The surface that the binder covered on this bacterial antibiotic biosynthesis monooxygenase ran from a long loop, through a short helix, into a strand. It offered a row of hydrophobic side chains interspersed with polar groups. The binder was a helical minibinder of 86 residues.

Target sequence: MIARHWRGWTTPENADAYESLLLTHILPGIEKIEGHCGGYLLRKDEPSEVEFIVLNLFDSLDAVKRFAGPDYSVALFEPEALALLSRVETAASHYEVRRAGSSDPDGK

Starting binder sequence: SIRQSMERILRKYGGQADAVAESSMEEYERYRERLLRDVDEAVERWEREIERLPDEAEAEHIRTIVPLFVHFVNILLELIEERLNQ

Modelled complex:
């Protein structure tokens, strides 16, 4: 299982619009990729900017490539997202998931 | 703005992507040629516009996202071509 981590920032004024775009369009599209296993959207509000972390889980690197292409470390942005972002990481980081913790006894 | 220009290009060509992927390699080659021409012309224009931006933080941000936009266009084209070759 591979975790793909990316970070971007908006102005406070654009933050809600960007979050809405992620929740209603971008993330639903990623969730349809064969091999997508789950994910998290994280938000941190600061006085001058709002930080977003997108963490998507894929069952394999091949699944990551189905989303991001062969040069999978390059950050992939839809143009609507680029219009709302004020600062971006140009590369996404990839991690092998060694353990997925759960407080649920039936957790996987 | 440069961001709005990016959105206009992707709106113009992105709406055609499914139809082109279900058409022919000949239609794909015309679509690809038009899209890449418009992107090349736009990048040249944007490079000149960036030099005129009064806010250096904004100018640096735009310089960062122009290559990401070009990368997105190339991924879109690869996905269309892959569907045609199925």

At the outset, the binder's third helix supplied most of the interface. Its His61 lay against the target's strand, while Ile65, Leu68, Phe69, His71, Phe72 and Ile75 covered a patch that included target Val74, Leu76, Phe77, Pro79 and Leu82. From the first helix, Arg3, Glu7 and Leu10 reached the region around target Pro79 and Ala83.

Every structure and every effect on binding described here was computed rather than measured. Each step made one or two substitutions in the template, the best binder up to that point, and was judged against it.

The first step changed histidine 61 to glutamine, and the variant scored below the template. The histidine had formed hydrogen bonds to the backbone of target Leu85 and Ser86 and rested against Ser86 and Arg87. The variant could not be placed reliably on the target, so what glutamine did there remained unknown.

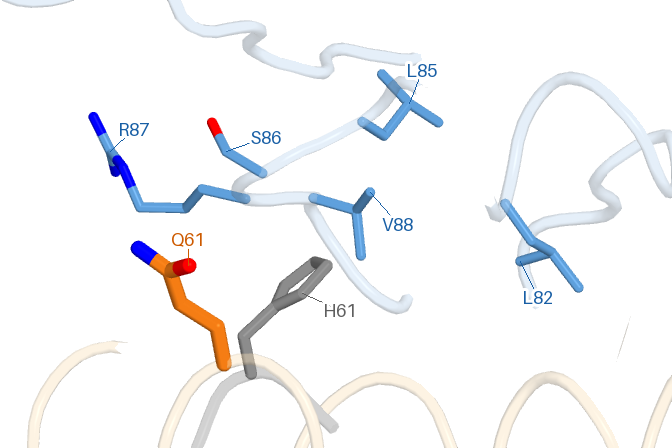
Histidine 61 to glutamine near target Leu85, Ser86 and Arg87, with the old side chain in gray, the new one in orange and target residues in blue. The close-ups each come from a single predicted structure, whose polar contacts are dashed; only those that persist from model to model count as bonds in the text.

Changing leucine 68 to tryptophan lowered the predicted affinity. Leucine had been seated against target Phe77 and Thr90. The much larger indole may not have fitted there, although the modelled complex was too uncertain to show this.

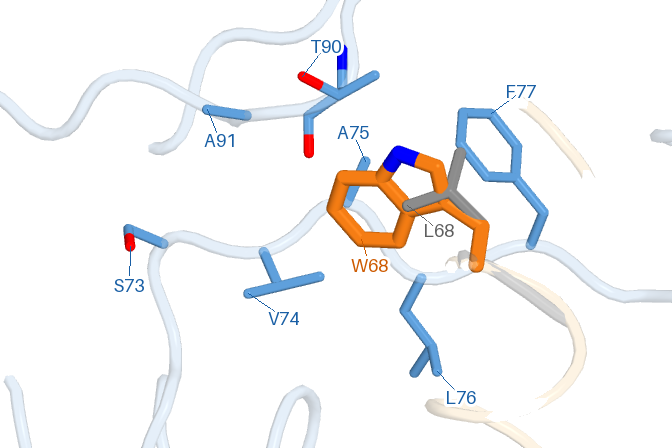
Leucine 68 to tryptophan, laid onto the template's pose, with target Val74, Phe77 and Thr90.

With a substitution of leucine 68 to phenylalanine, the design scored below the template. Again no dependable binding geometry emerged. Taken together, the two aromatic variants suggested that the space beside target Phe77 suited a branched aliphatic group better than a rigid ring.

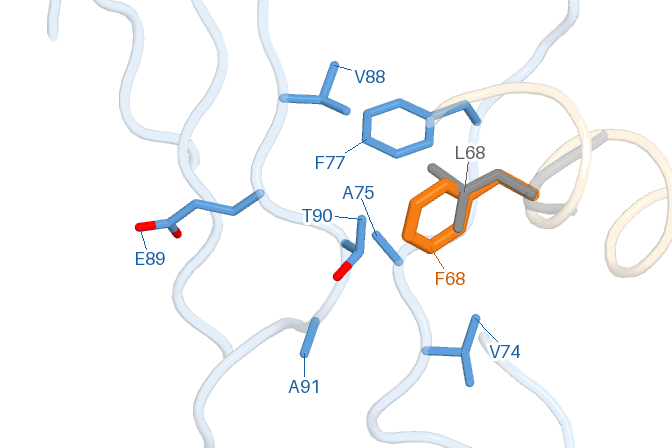
Leucine 68 to phenylalanine, superimposed on the template's pose, near target Phe77, Val88 and Thr90.

Converting histidine 61 to tryptophan left the predicted affinity about the same, and the starting design remained the template. The indole lay along target Leu85 through Val88 but lacked histidine's backbone hydrogen bonds, and binder Phe72 lost contact with target Phe77. Broader packing appeared roughly to offset these losses.

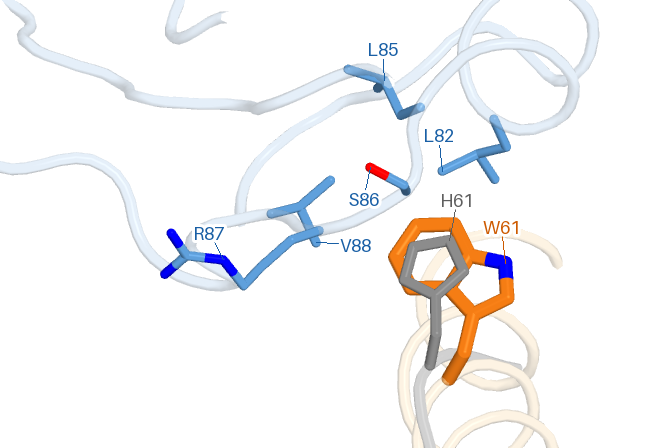
Histidine 61 to tryptophan beside target Leu85, Ser86, Arg87 and Val88.

The next step, isoleucine 75 to arginine, scored far above the template. Isoleucine had touched only target Leu76. Arginine kept that contact, extended over Ala68 and Gly69, and made hydrogen bonds to the backbone of Lys65, Arg66 and Phe67 at the end of a target helix. Binder Leu68 also gained a contact with target Leu82. The last turn of a helix exposes carbonyl oxygens that lack partners within the helix, and capping them with a positively charged guanidinium group probably accounted for much of the gain. This variant became the template.

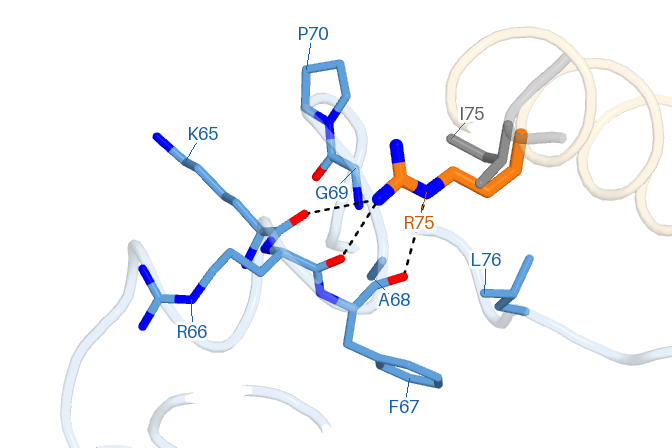
Isoleucine 75 to arginine with target Lys65, Arg66, Phe67 and Leu76.

Predicted affinity was far lower after a change of binder glutamate 78 to isoleucine. The glutamate had only grazed target Pro70, and isoleucine found no lasting partner. So small a difference in contacts did not explain the size of the loss.

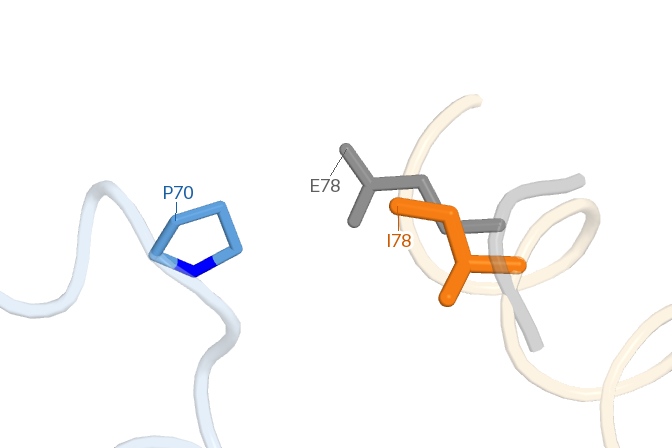
Glutamate 78 to isoleucine near target Pro70.

A paired substitution, threonine 64 to histidine with glutamate 78 to tryptophan, scored far below the template. Both positions had been marginal to the interface, and both now made contact, His64 with target Thr90 and Trp78 with target Gly69 and Pro70. However, binder Arg75 lost its hydrogen bond to target Arg66 and its contact with Gly69, while binder Leu68 parted from target Leu82. New packing at the rim seemed to have disturbed more valuable interactions, though neither substitution could be blamed alone.

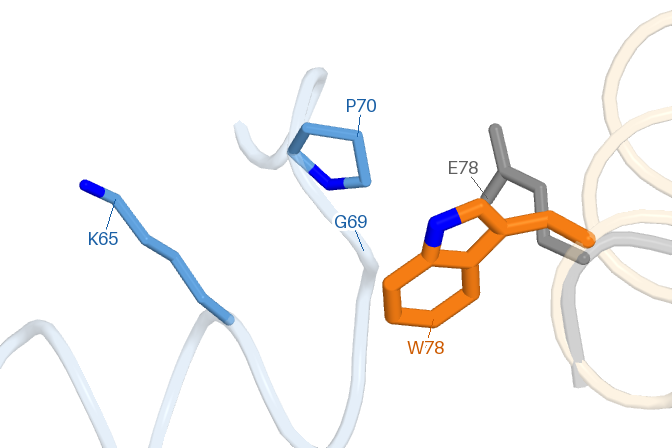
Glutamate 78 to tryptophan with target Lys65, Gly69 and Pro70.

Changing valine 66 to isoleucine made no appreciable difference to predicted affinity and was not carried forward. Neither side chain engaged the target consistently. Binder Arg3 acquired a hydrogen bond to the backbone of target Ala83, without evident benefit.

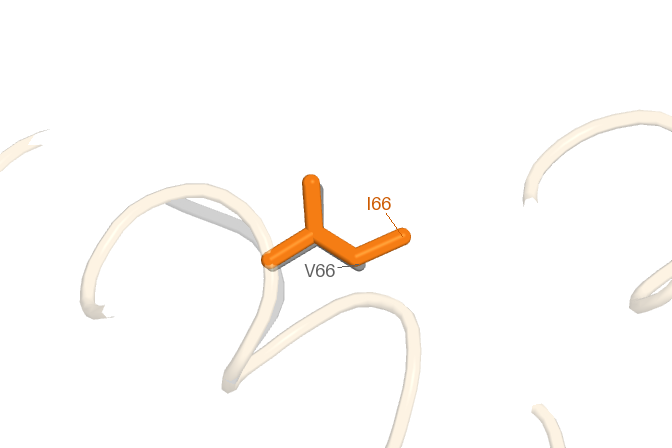
Valine 66 to isoleucine, with no target residue close enough to be drawn.

The substitution of isoleucine 65 to leucine gave a much lower predicted affinity. Isoleucine had rested on target Leu82, whereas leucine merely brushed Leu82 and Val88. Binder Met6 gained a contact with Leu82, but binder Leu68, Phe69 and Phe72 lost theirs with target Leu82, Pro79 and Glu78, respectively. Because the two side chains are isomers, the result pointed to shape as the important property, with a shifted branch apparently unsettling the neighbouring packing.

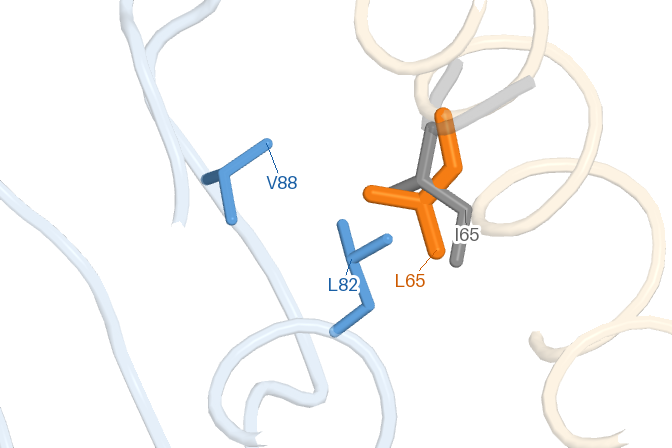
Isoleucine 65 to leucine beside target Leu82 and Val88.

When leucine 68 to methionine was combined with histidine 71 to tyrosine, the design scored far below the template. Leu68 had contacted target Phe77, Leu82 and Thr90, and His71 had covered target Val74. The variant's position on the target was uncertain, and the effects of the two substitutions could not be separated.

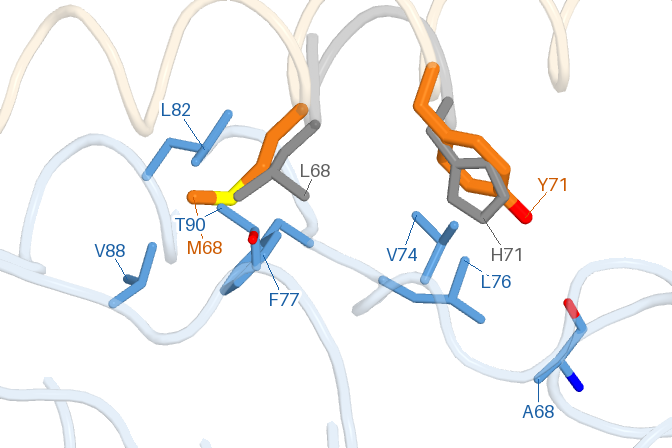
Leucine 68 to methionine and histidine 71 to tyrosine, with target Val74, Phe77, Leu82 and Thr90.

Taking binder glutamate 78 to valine lowered the predicted affinity sharply. Like isoleucine, valine gave up the glancing contact with target Pro70 and made no stable one of its own. The cause may have lain outside direct contacts, in the loss of negative charge or the placement of a β-branched hydrophobic residue in the helix.

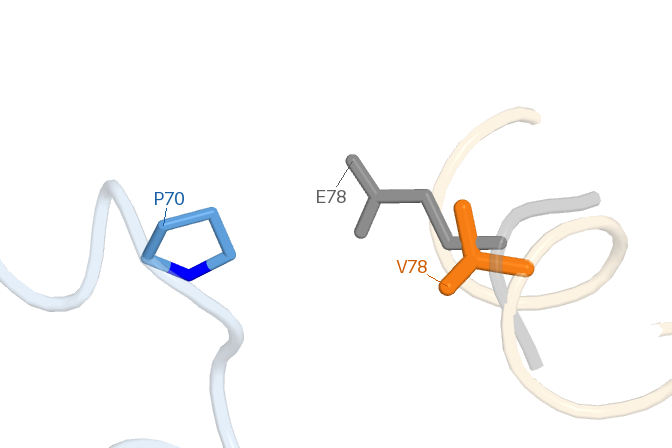
Glutamate 78 to valine near target Pro70.

A step from isoleucine 65 to methionine scored far below the template. Methionine still lay against target Leu82, so the contacts offered no explanation. Read alongside the leucine variant, it suggested that hydrophobicity was insufficient here without isoleucine's compact, β-branched shape.

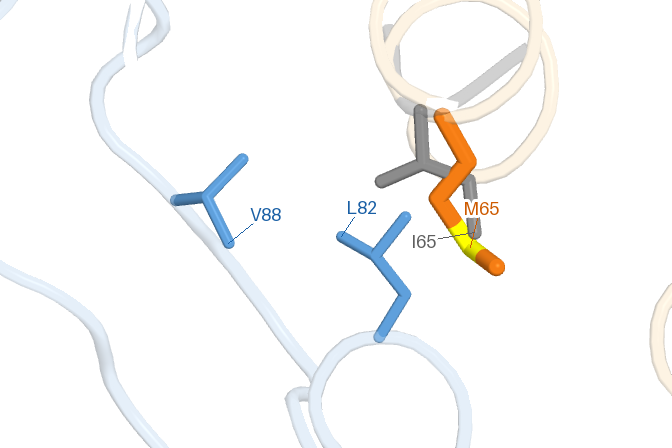
Isoleucine 65 to methionine beside target Leu82 and Val88.

For histidine 71 to isoleucine, the predicted affinity was far lower. The imidazole had leaned on target Val74, and no trustworthy arrangement of the complex was obtained without it. Its flat shape or its polarity may have mattered, even though its partner was aliphatic.

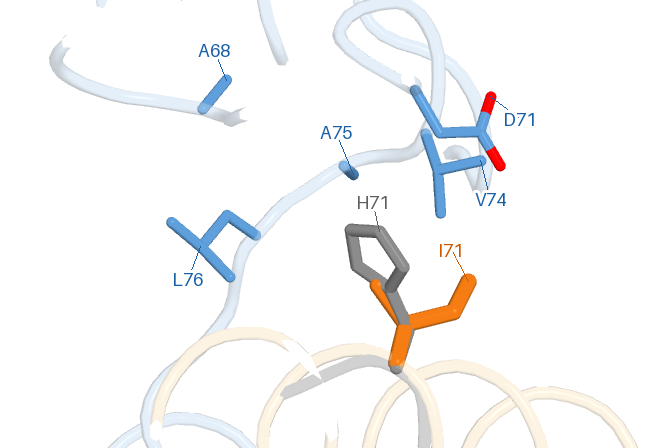
Histidine 71 to isoleucine, laid onto the template's pose, near target Asp71, Val74 and Leu76.

Changing arginine 75 to glutamine put the design far below the template. Glutamine retained the contact with target Leu76 but made none of the hydrogen bonds to the helix end. Binder Leu68 and Phe69 also lost their hold on target Leu82 and Pro79. A shorter, neutral donor seemed unable to replace the reach and charge of arginine.

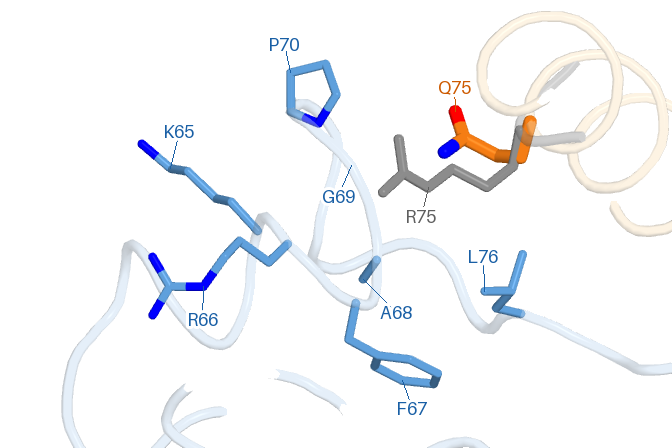
Arginine 75 to glutamine with target Lys65, Arg66, Phe67 and Leu76.

Glutamate 7 to valine and phenylalanine 72 to tryptophan were introduced together, and predicted affinity was far higher. Binder position 7 exchanged a contact with target Ala83 for one with Glu80, while Trp72 covered the same target stretch as phenylalanine, Leu76 through Pro79. Binder Arg3 gained hydrogen bonds to the backbone of target Leu82 and Ala83, and binder Leu10 reached Glu80. Removing an acid near Glu80 may have relieved repulsion, and the indole may have covered the loop more fully, but neither substitution was tested alone. Both entered the template.

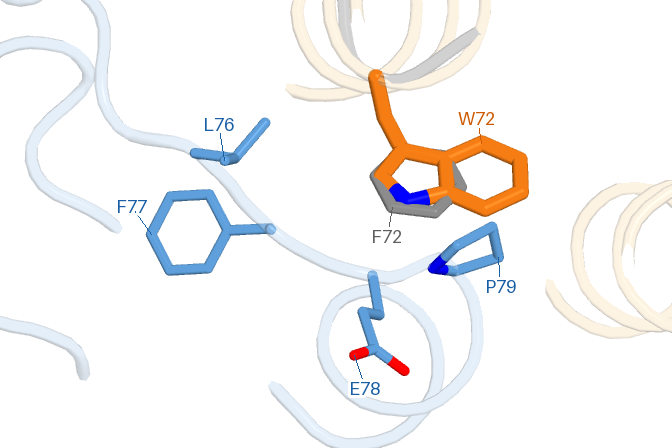
Phenylalanine 72 to tryptophan against target Leu76, Phe77, Glu78 and Pro79.

The substitution of leucine 10 to glycine scored above this template and was carried forward. Leucine had contacted target Pro79 and Glu80, whereas glycine scarcely reached Pro79, and binder Arg3 lost its hydrogen bond to target Leu82. These losses did not explain the improvement, although removing bulk might have let the first helix settle more comfortably.

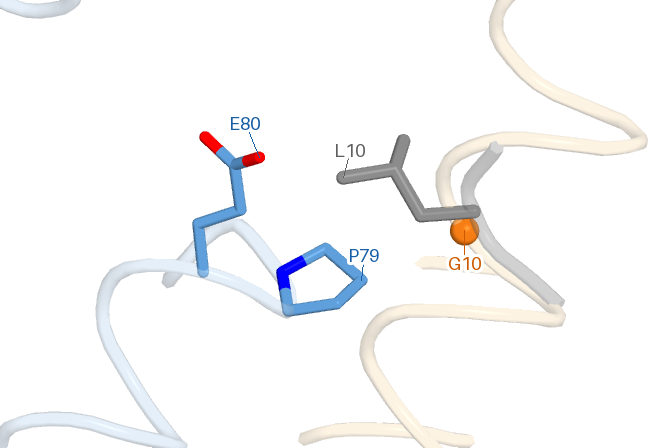
Leucine 10 to glycine near target Pro79 and Glu80.

A change of leucine 68 to aspartate brought a much lower predicted affinity. Aspartate kept the contact with target Leu82 but lost those with Phe77 and Thr90. The short carboxylate probably covered the site poorly and paid a penalty for shedding water among nonpolar neighbours.

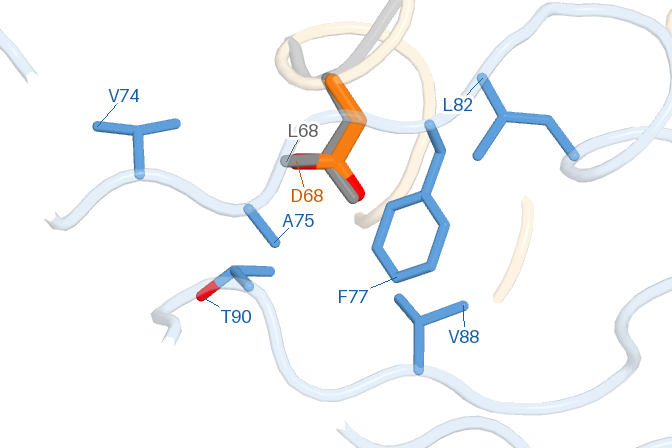
Leucine 68 to aspartate with target Phe77, Leu82 and Thr90.

Shortening binder glutamate 78 to aspartate gave a design that scored about level with the template, which was retained. The faint contacts with target Gly69 and Pro70 disappeared at no clear cost. This supported the inference that acidity or polarity mattered more at this position than touching the target.

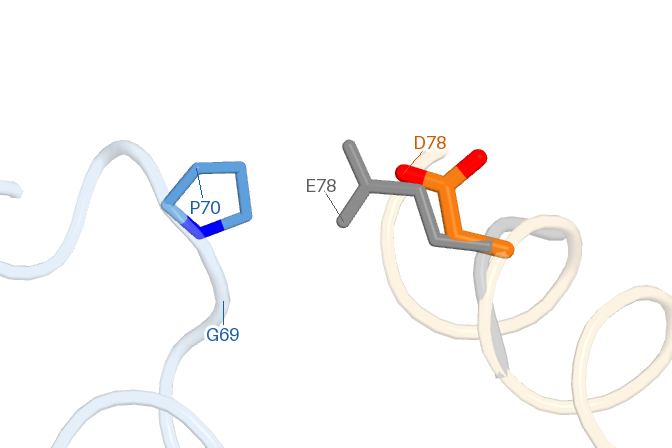
Glutamate 78 to aspartate near target Gly69 and Pro70.

Histidine 61 to glutamine, repeated in the current template, left predicted affinity essentially unchanged and was not adopted. Glutamine kept the packing and backbone hydrogen bond at target Ser86 but lost the contacts with Leu85 and Arg87, and binder Arg3 lost its bond to target Ala83. The same substitution had scored below the starting design, so better anchoring elsewhere may have made the binder less dependent on this position.

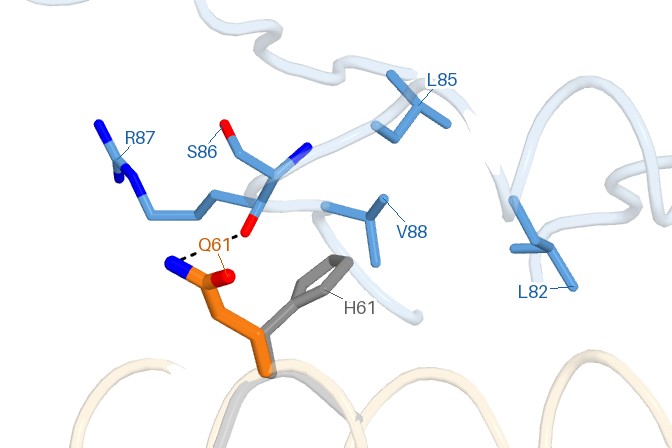
Histidine 61 to glutamine beside target Leu85, Ser86 and Arg87.

The best design of the series combined glutamate 7 to valine, leucine 10 to glycine, phenylalanine 72 to tryptophan and isoleucine 75 to arginine. It scored far above the starting design, and its interface was modelled with confidence.

Final binder sequence: SIRQSMVRIGRKYGGQADAVAESSMEEYERYRERLLRDVDEAVERWEREIERLPDEAEAEHIRTIVPLFVHWVNRLLELIEERLNQ

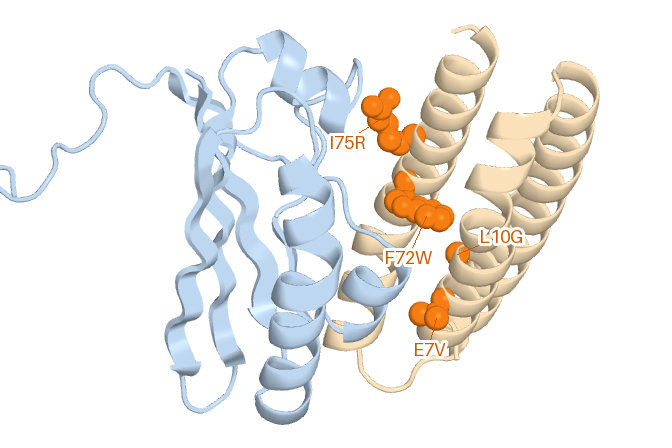
The whole final complex, with the target in pale blue, the binder in pale orange and the side chains that differ from the start as orange spheres.

Against this target, the predictions favoured a closely fitted hydrophobic centre flanked by hydrogen bonds to the target's backbone. At one end, binder Arg75 capped the helix at target Lys65 through Phe67, a role that neither isoleucine nor glutamine filled. At the other, binder Arg3 bonded to target Ala83 and Leu85, and the more tolerant His61 to Leu85 and Ser86. Between them, the preferred binder residues were Ile65 on target Leu82, Leu68 among Phe77, Leu82 and Thr90, and His71 on Val74, with the binder's aromatic Phe69 and Trp72 meeting at target Pro79. On the first helix, the best design carried small, uncharged residues at positions 7 and 10, and Arg11 formed a salt bridge with target Glu80.

The predictions disfavoured aromatic or acidic residues at binder position 68, leucine or methionine at 65, isoleucine at 71, and hydrophobic replacements for the acid at 78. Extra contacts at the rim brought no predicted benefit when they came with a disturbed arginine cap and looser central packing.